# Substitutions in a minibinder against the toxin HicA

The target was the bacterial toxin HicA.

Target sequence: MHVVARIDKTVAAMRNAPQNISYNDLHSVCVHFFGEPRQSGTSHAVFKTPWPGDPRVNIQKSKGGKAKPYQVRQVLKAIDKLNEEQT

Starting binder sequence: QSVEEDLEFLEELIRNYRYLVEELPEEEEEDPEDIEEDRRSLRAEIRYHLRRLGDPEARERIARKLREVEAREAERRSQ

Structure prediction before any mutation:
Amino acid sequence: MHVVARIDKTVAAMRNAPQNISYNDLHSVCVHFFGEPRQSGTSHAVFKTPWPGDPRVNIQKSKGGKAKPYQVRQVLKAIDKLNEEQT
Amino acid sequence: QSVEEDLEFLEELIRNYRYLVEELPEEEEEDPEDIEEDRRSLRAEIRYHLRRLGDPEARERIARKLREVEAREAERRSQ
Repeated sequence: MHVVARIDKTVAAMRNAPQNISYNDLHSVCVHFFGEPRQSGTSHAVFKTPWPGDPRVNIQKSKGGKAKPYQVRQVLKAIDKLNEEQT
Repeated sequence: QSVEEDLEFLEELIRNYRYLVEELPEEEEEDPEDIEEDRRSLRAEIRYHLRRLGDPEARERIARKLREVEAREAERRSQ
């Protein structure tokens, strides 16, 4: 229960201020929605999506342990696409 | 790791690189120096994994895709 509530709170924060999201929080959100990533070396985590093509879910750490804002926005598009399958 | 999984991973890295070169809106480049480092890191990571592919046809296909994005990057820098 608390894990889902924390994910929902993080997603809300991503929508409000994508420049203020930690990499660890973004990574947790991605794992929740898309499963464990493939990561080679230390820079890029690649998540699988159930659709071909875009949006894609690929993230990497920025300076200071922050997520990159454009990647936060890409992840939001992917989450929105997941929700659309229910309609 | 299977060859298919390695190919999927490389394809995703190339798509990431292409996005930064061709698709990322300028207004979303909050830190251009960080974006440039991302492009450089992606090129390097792609080349290292490319050398590890054992299938020559797959290696050439990925190499062509990489060269295409590098060419586009060079064109945008000159314009």

All structures and binding outcomes described here were predicted by computer rather than measured.

## Design 1: E5S + D6K + F9W + E30W

The E5S + D6K + F9W + E30W variant was predicted to be a weaker binder than the starting design. In the binder's first helix, E5 had made a backbone hydrogen bond with target R38, D6 had formed a salt bridge with it, and F9 had rested against target R38, S40 and V46. Binder loop residue E30 had paired with target R73. The variant could not be placed reliably, so its contacts were unknown, although a lysine facing R38 may have been repelled.

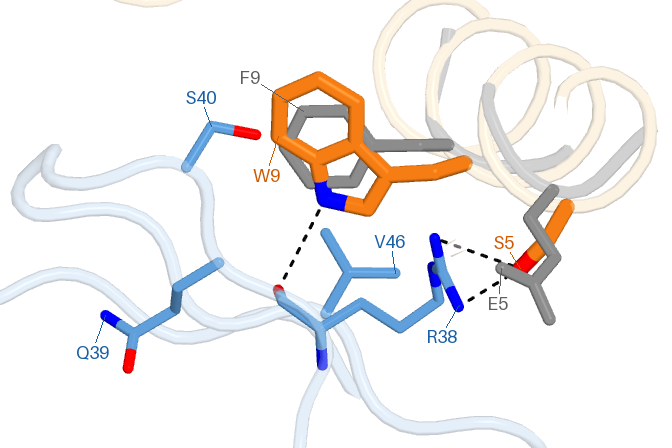
Binder substitutions F9W and E5S near target R38, Q39, S40 and V46, with old side chains in gray, new ones in orange and target residues in blue. Only one of the repeated predictions is pictured each time, with dashes for its possible hydrogen bonds; the discussion ignores those that don't recur across predictions.

## Design 2: E29A + D31N

For E29A + D31N, predicted binding was essentially unchanged. Both positions lay in the loop after the binder's first helix. E29 had no lasting contact, D31 only grazed target K63, and neither replacement engaged the target. These charges appeared dispensable, and the starting design was retained.

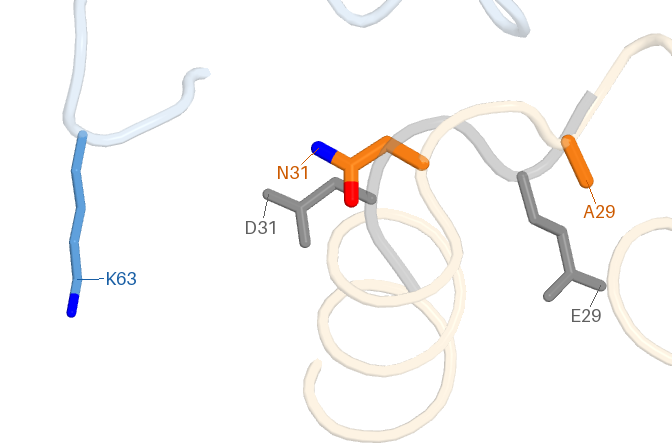
Binder substitutions D31N and E29A, shown with target K63.

## Design 3: E12L + E45T

E12L + E45T reduced predicted binding. In the binder's first helix, L12 preserved the contact with target V46 but could not reproduce the glutamate's salt bridge to target R56. In the second helix, E45 had hydrogen-bonded to target S43 and H44, whereas threonine scarcely reached H44. Either loss could have contributed, and a new hydrogen bond from binder S41 to H44 apparently did not compensate.

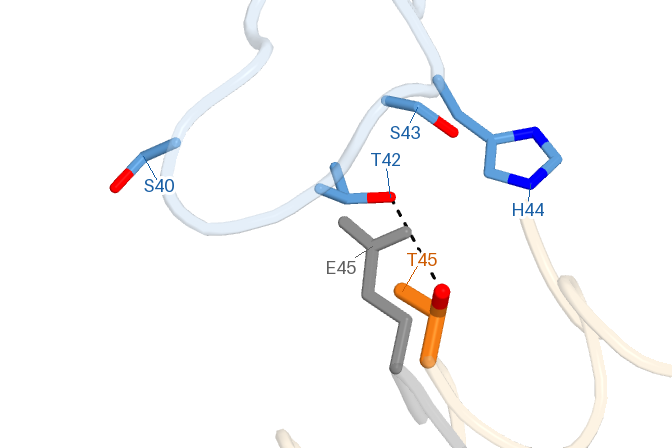
Binder substitution E45T beside target S40, T42, S43 and H44.

## Design 4: E5D + E8R + E12L + D34K

After E5D + E8R + E12L + D34K, the modelled interface was much less stable, and no dependable binding position emerged. The substitutions removed the partners of target R56 (binder E12) and K68 (binder D34, in the second helix). They also put an arginine where binder E8 had brushed target K48, and shortened binder E5 beside target R38. Adding positive charge opposite a basic surface was a plausible cause.

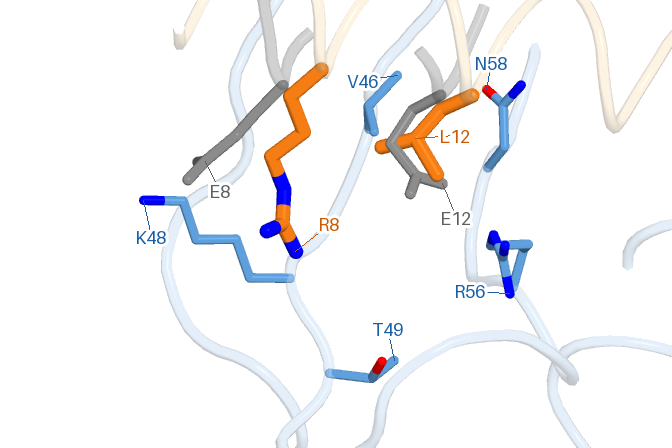
Binder substitutions E12L and E8R near target V46, K48, R56 and N58.

## Design 5: L13N + L42S

The model suggested that L13N + L42S hindered recognition of the target. These leucines, one on each of the binder's first two helices, had both lain against target H44. With smaller, polar residues in their place, the binder's position became uncertain. The leucines may have both covered the histidine ring and helped hold the helices together.

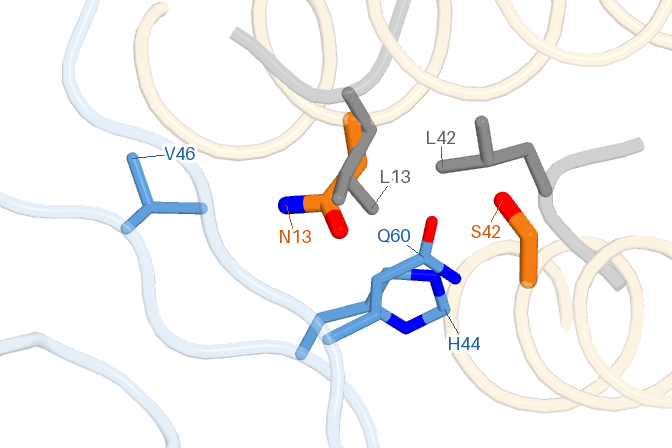
Binder substitutions L13N and L42S around target H44, V46 and Q60.

## Design 6: R15D + N16F

In predicted binding, R15D + N16F made the binder superior to the starting design. In the first helix, R15 had held a positive charge close to target R56, and aspartate removed that repulsion while making little contact itself. Binder N16 had hydrogen-bonded to target N58, whereas the broad ring of F16 met target H44, R56, N58 and Y70. Salt bridges also appeared from binder E28 to target K77 and from binder E37 to target K68. Better charge matching and greater burial could both have helped. This became the best design so far.

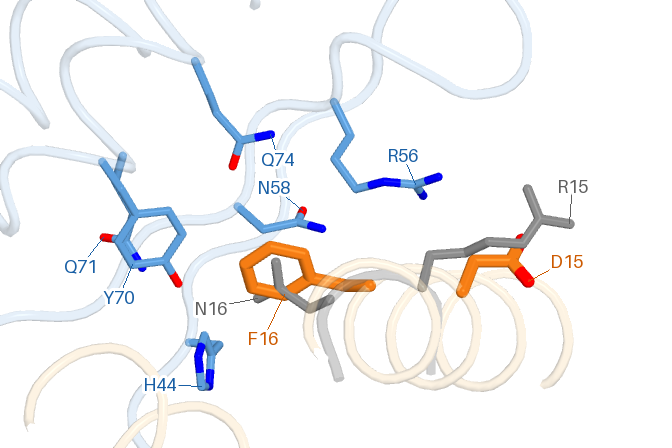
Binder substitutions N16F and R15D near target H44, R56, N58 and Y70.

## Design 7: E5Y + F9Q + E12K + E37R

Set against design 6, the E5Y + F9Q + E12K + E37R variant was a far weaker predicted binder, with no trustworthy placement. Binder E12 and E37 had paired with target R56 and K68, so both charge reversals probably turned attraction into repulsion. The binder also lost the F9 ring that covered target R38 and V46, and gained a bulky tyrosine at position 5, beside R38.

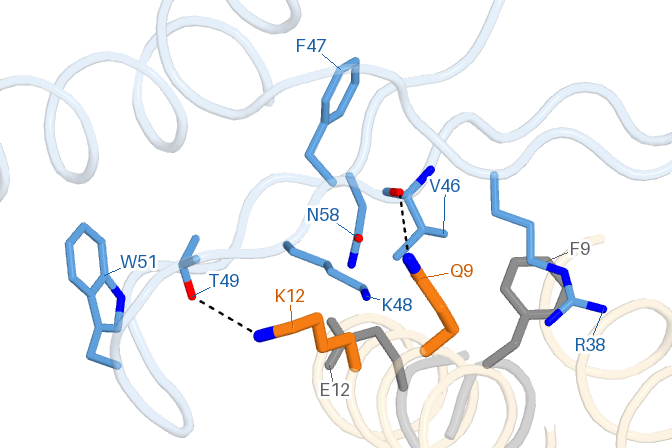
Binder substitutions E12K and F9Q near target R38, V46, K48 and N58.

## Design 8: E37N + L42R

With E37N + L42R, predicted binding weakened relative to design 6. In the binder's second helix, neutral N37 gave up the salt bridge to target K68. R42 still lay against target H44 and added hydrogen bonds to target N58 and Q60, but binder F16 lost touch with H44 and binder D38 lost its bond to target Q71. The arginine may have made its contacts at its neighbors' expense.

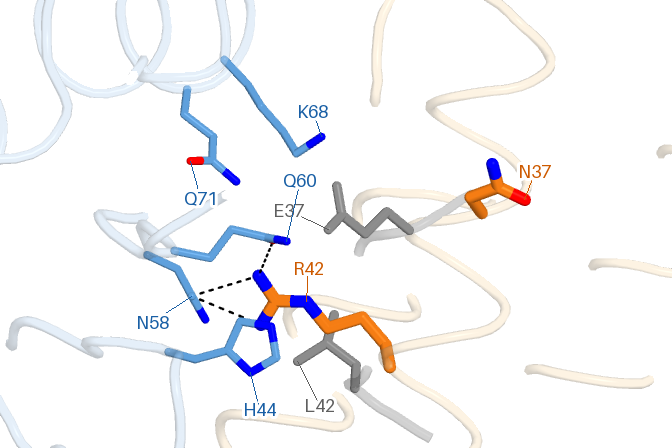
Binder substitutions L42R and E37N near target H44, N58, Q60 and K68.

## Design 9: E5Y + F9N + I35T + D38L

E5Y + F9N + I35T + D38L sharply reduced predicted binding and left the complex poorly defined. Binder D38, in the second helix, had hydrogen-bonded to target H44, Y70 and Q71 and formed a salt bridge with target K68. Leucine could supply none of these bonds. Polar residues also replaced binder I35, against target Y70, and F9, against target R38 and V46, while position 5 changed again, so no single cause could be assigned.

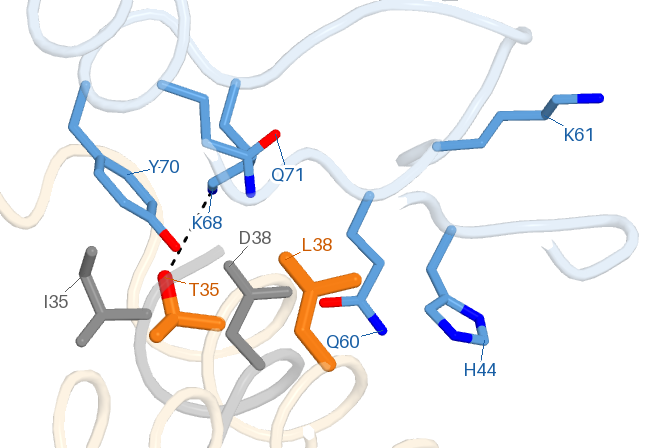
Binder substitutions D38L and I35T near target H44, K68, Y70 and Q71.

## Design 10: E23H + D38Y

The predicted interface after E23H + D38Y was much less stable than that of design 6, and the binder could not be positioned with confidence. Binder E23, at the end of the first helix, had sat near the like-charged target D54, so its replacement should have eased repulsion. Suspicion therefore fell on D38Y, which put a large, uncharged ring where a compact carboxylate had linked target H44, K68, Y70 and Q71.

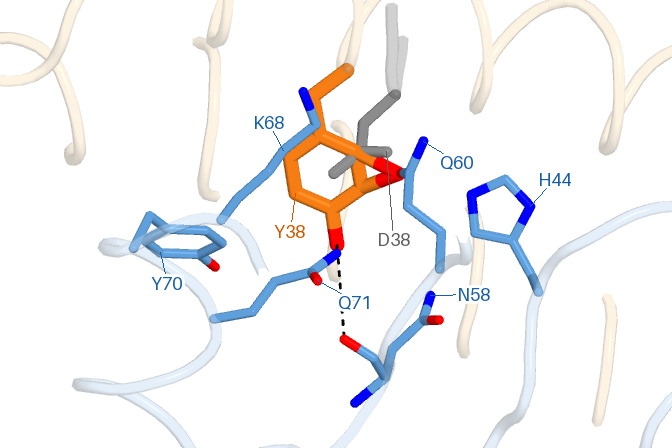
Binder substitution D38Y among target H44, Q60, K68, Y70 and Q71.

## Design 11: F9W + E29A

The model suggested that F9W + E29A enhanced recognition of the target. Binder W9 kept the contacts with target R38 and V46 and extended to target S40, although binder H49 lost its hydrogen bond to that serine. Binder A29 remained clear of the target. Since E29A had seemed neutral in design 2, the larger ring was the likelier contributor, which suggested that the other substitutions had weakened design 1. This variant became the best design so far.

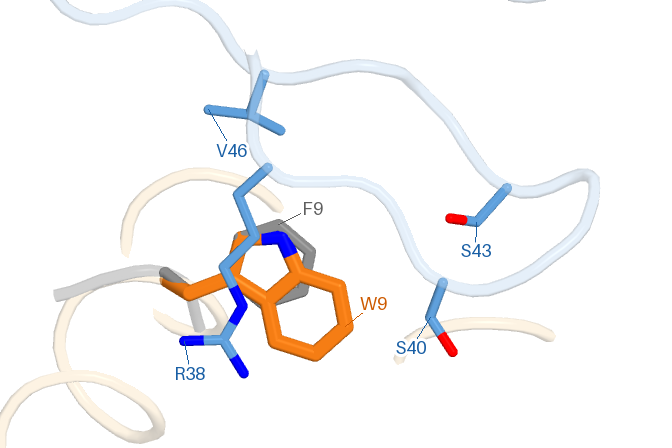
Binder substitution F9W beside target R38, S40, S43 and V46.

## Design 12: F16M + E30W

F16M + E30W made the binder markedly inferior to design 11 in predicted binding. Binder M16 still reached target N58 and Y70 but no longer met H44 or R56, suggesting that a flexible chain filled this site less well than a flat ring. In the binder loop, W30 exchanged a salt bridge to target R73 for contact with P69 and R73. The salt bridge between binder E37 and target K68 also disappeared.

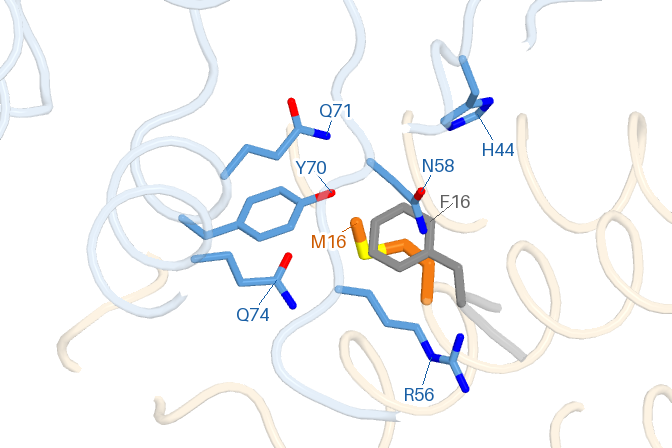
Binder substitution F16M near target H44, R56, N58 and Y70.

## Design 13: W9F + I35V + E45D + H49V

The W9F + I35V + E45D + H49V variant was predicted to be a stronger binder than design 11. The restored binder F9 now met target Q39 and T42 as well as R38, S40 and V46. In the binder's second helix, V35 maintained the contact with target Y70, the shorter D45 kept hydrogen bonds to target S43 and H44 while adding contact with T42, and V49 only skimmed T42.

Smaller side chains may have let the target loop around T42 settle closer, and binder Y48 did gain contact with target G41. Binder E12 lost its salt bridge to target R56, so that pairing was apparently not essential, while binder D15 gained a backbone hydrogen bond with R56. The whole set was carried forward.

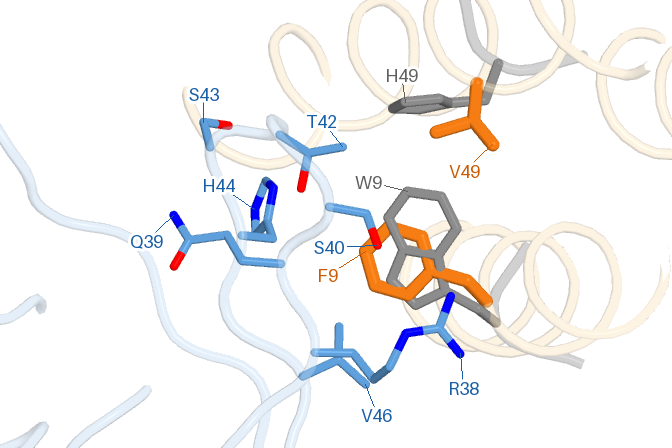
Binder substitutions W9F and H49V near target R38, Q39, S40, T42 and V46.

## Design 14: E30G + R59A

For E30G + R59A, predicted binding improved relative to design 13. Glycine removed the binder loop's salt bridge to target R73, but nearby binder E28 gained a backbone hydrogen bond with that arginine. Position 59, in the binder's third helix, had no sustained target contact before or after. Greater loop flexibility or the removal of a positive charge might have helped, although the contacts did not clearly explain the gain. This became the best design so far.

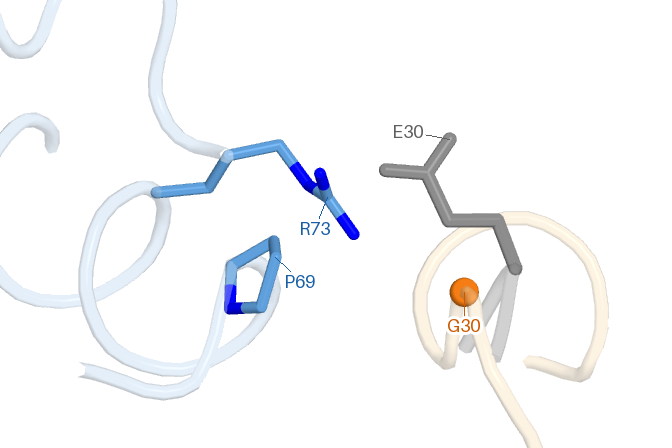
Binder substitution E30G near target P69 and R73.

## Design 15: F16I + D45N

F16I + D45N reduced predicted binding relative to design 14. The branched binder I16 touched target V46 and N58 but lost the ring's contacts with H44 and R56, much as methionine had. Binder N45 hydrogen-bonded to target S43 and the backbone of S40 but no longer to H44. Both positions thus let go of the same histidine, a plausible reason for the decline.

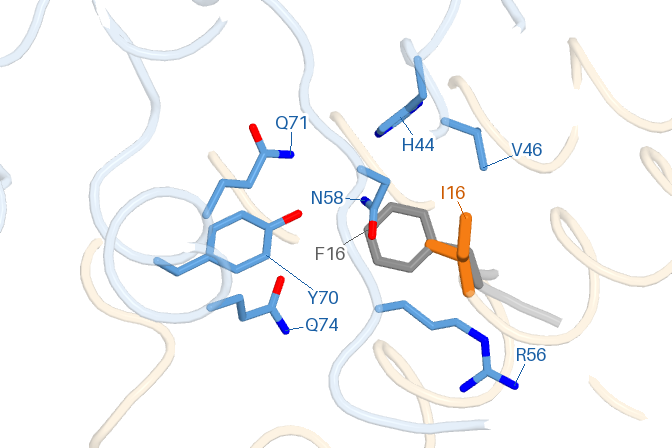
Binder substitution F16I near target H44, V46, R56 and N58.

## Design 16: E28Q + D34K

After E28Q + D34K, the modelled interface was far less stable than that of design 14. Binder Q28 kept the backbone hydrogen bond with target R73, but the salt bridge to target K77 became a plain hydrogen bond. Binder D34 had nestled against target K68 and Y70, with a backbone hydrogen bond to K68, whereas K34 made only glancing contacts. As in design 4, lysine at this position was probably repelled by K68.

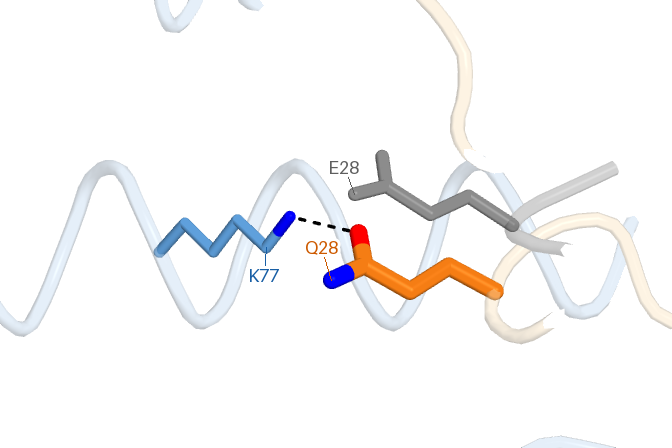
Binder substitution E28Q beside target K77.

## The best design overall

Design 14 was the best overall, with a confidently modelled interface and much stronger predicted binding than the starting design. It carried R15D + N16F + E29A + E30G + I35V + E45D + H49V + R59A.

Final binder sequence: QSVEEDLEFLEELIDFYRYLVEELPEEEAGDPEDVEEDRRSLRADIRYVLRRLGDPEAAERIARKLREVEAREAERRSQ

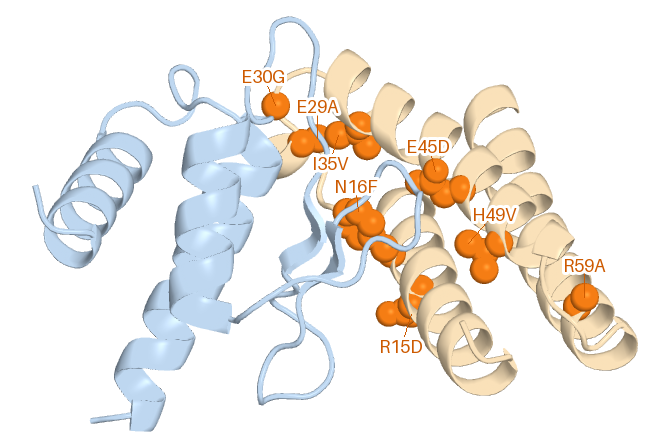
The final complex, with the target in pale blue, the binder in pale orange and side chains that differ from the start as orange spheres.

## What HicA wants from a binder

No substitution was tested alone, so these preferences were inferred from combinations.

The predictions favored aromatic side chains at two positions in the binder's first helix. Phenylalanine or tryptophan suited position 9, over target R38, S40 and V46, while phenylalanine suited position 16, against target H44, R56 and N58. Nonpolar residues were preferred at binder positions 13 and 42, near target H44, and at 35, against target Y70.

They also favored acidic residues facing the target's basic and polar groups: binder D15 by target R56, E28 by K77, D34 and E37 by K68, and D45 by S43 and H44. Binder D38, bonding to target H44, K68, Y70 and Q71, appeared especially hard to replace. Binder loop positions 29 to 31 could do without their charges.

The predictions argued against positive charges facing target R38, R56 or K68, polar residues at binder position 9, non-aromatic residues at 16, and bulky or hydrophobic replacements for D38.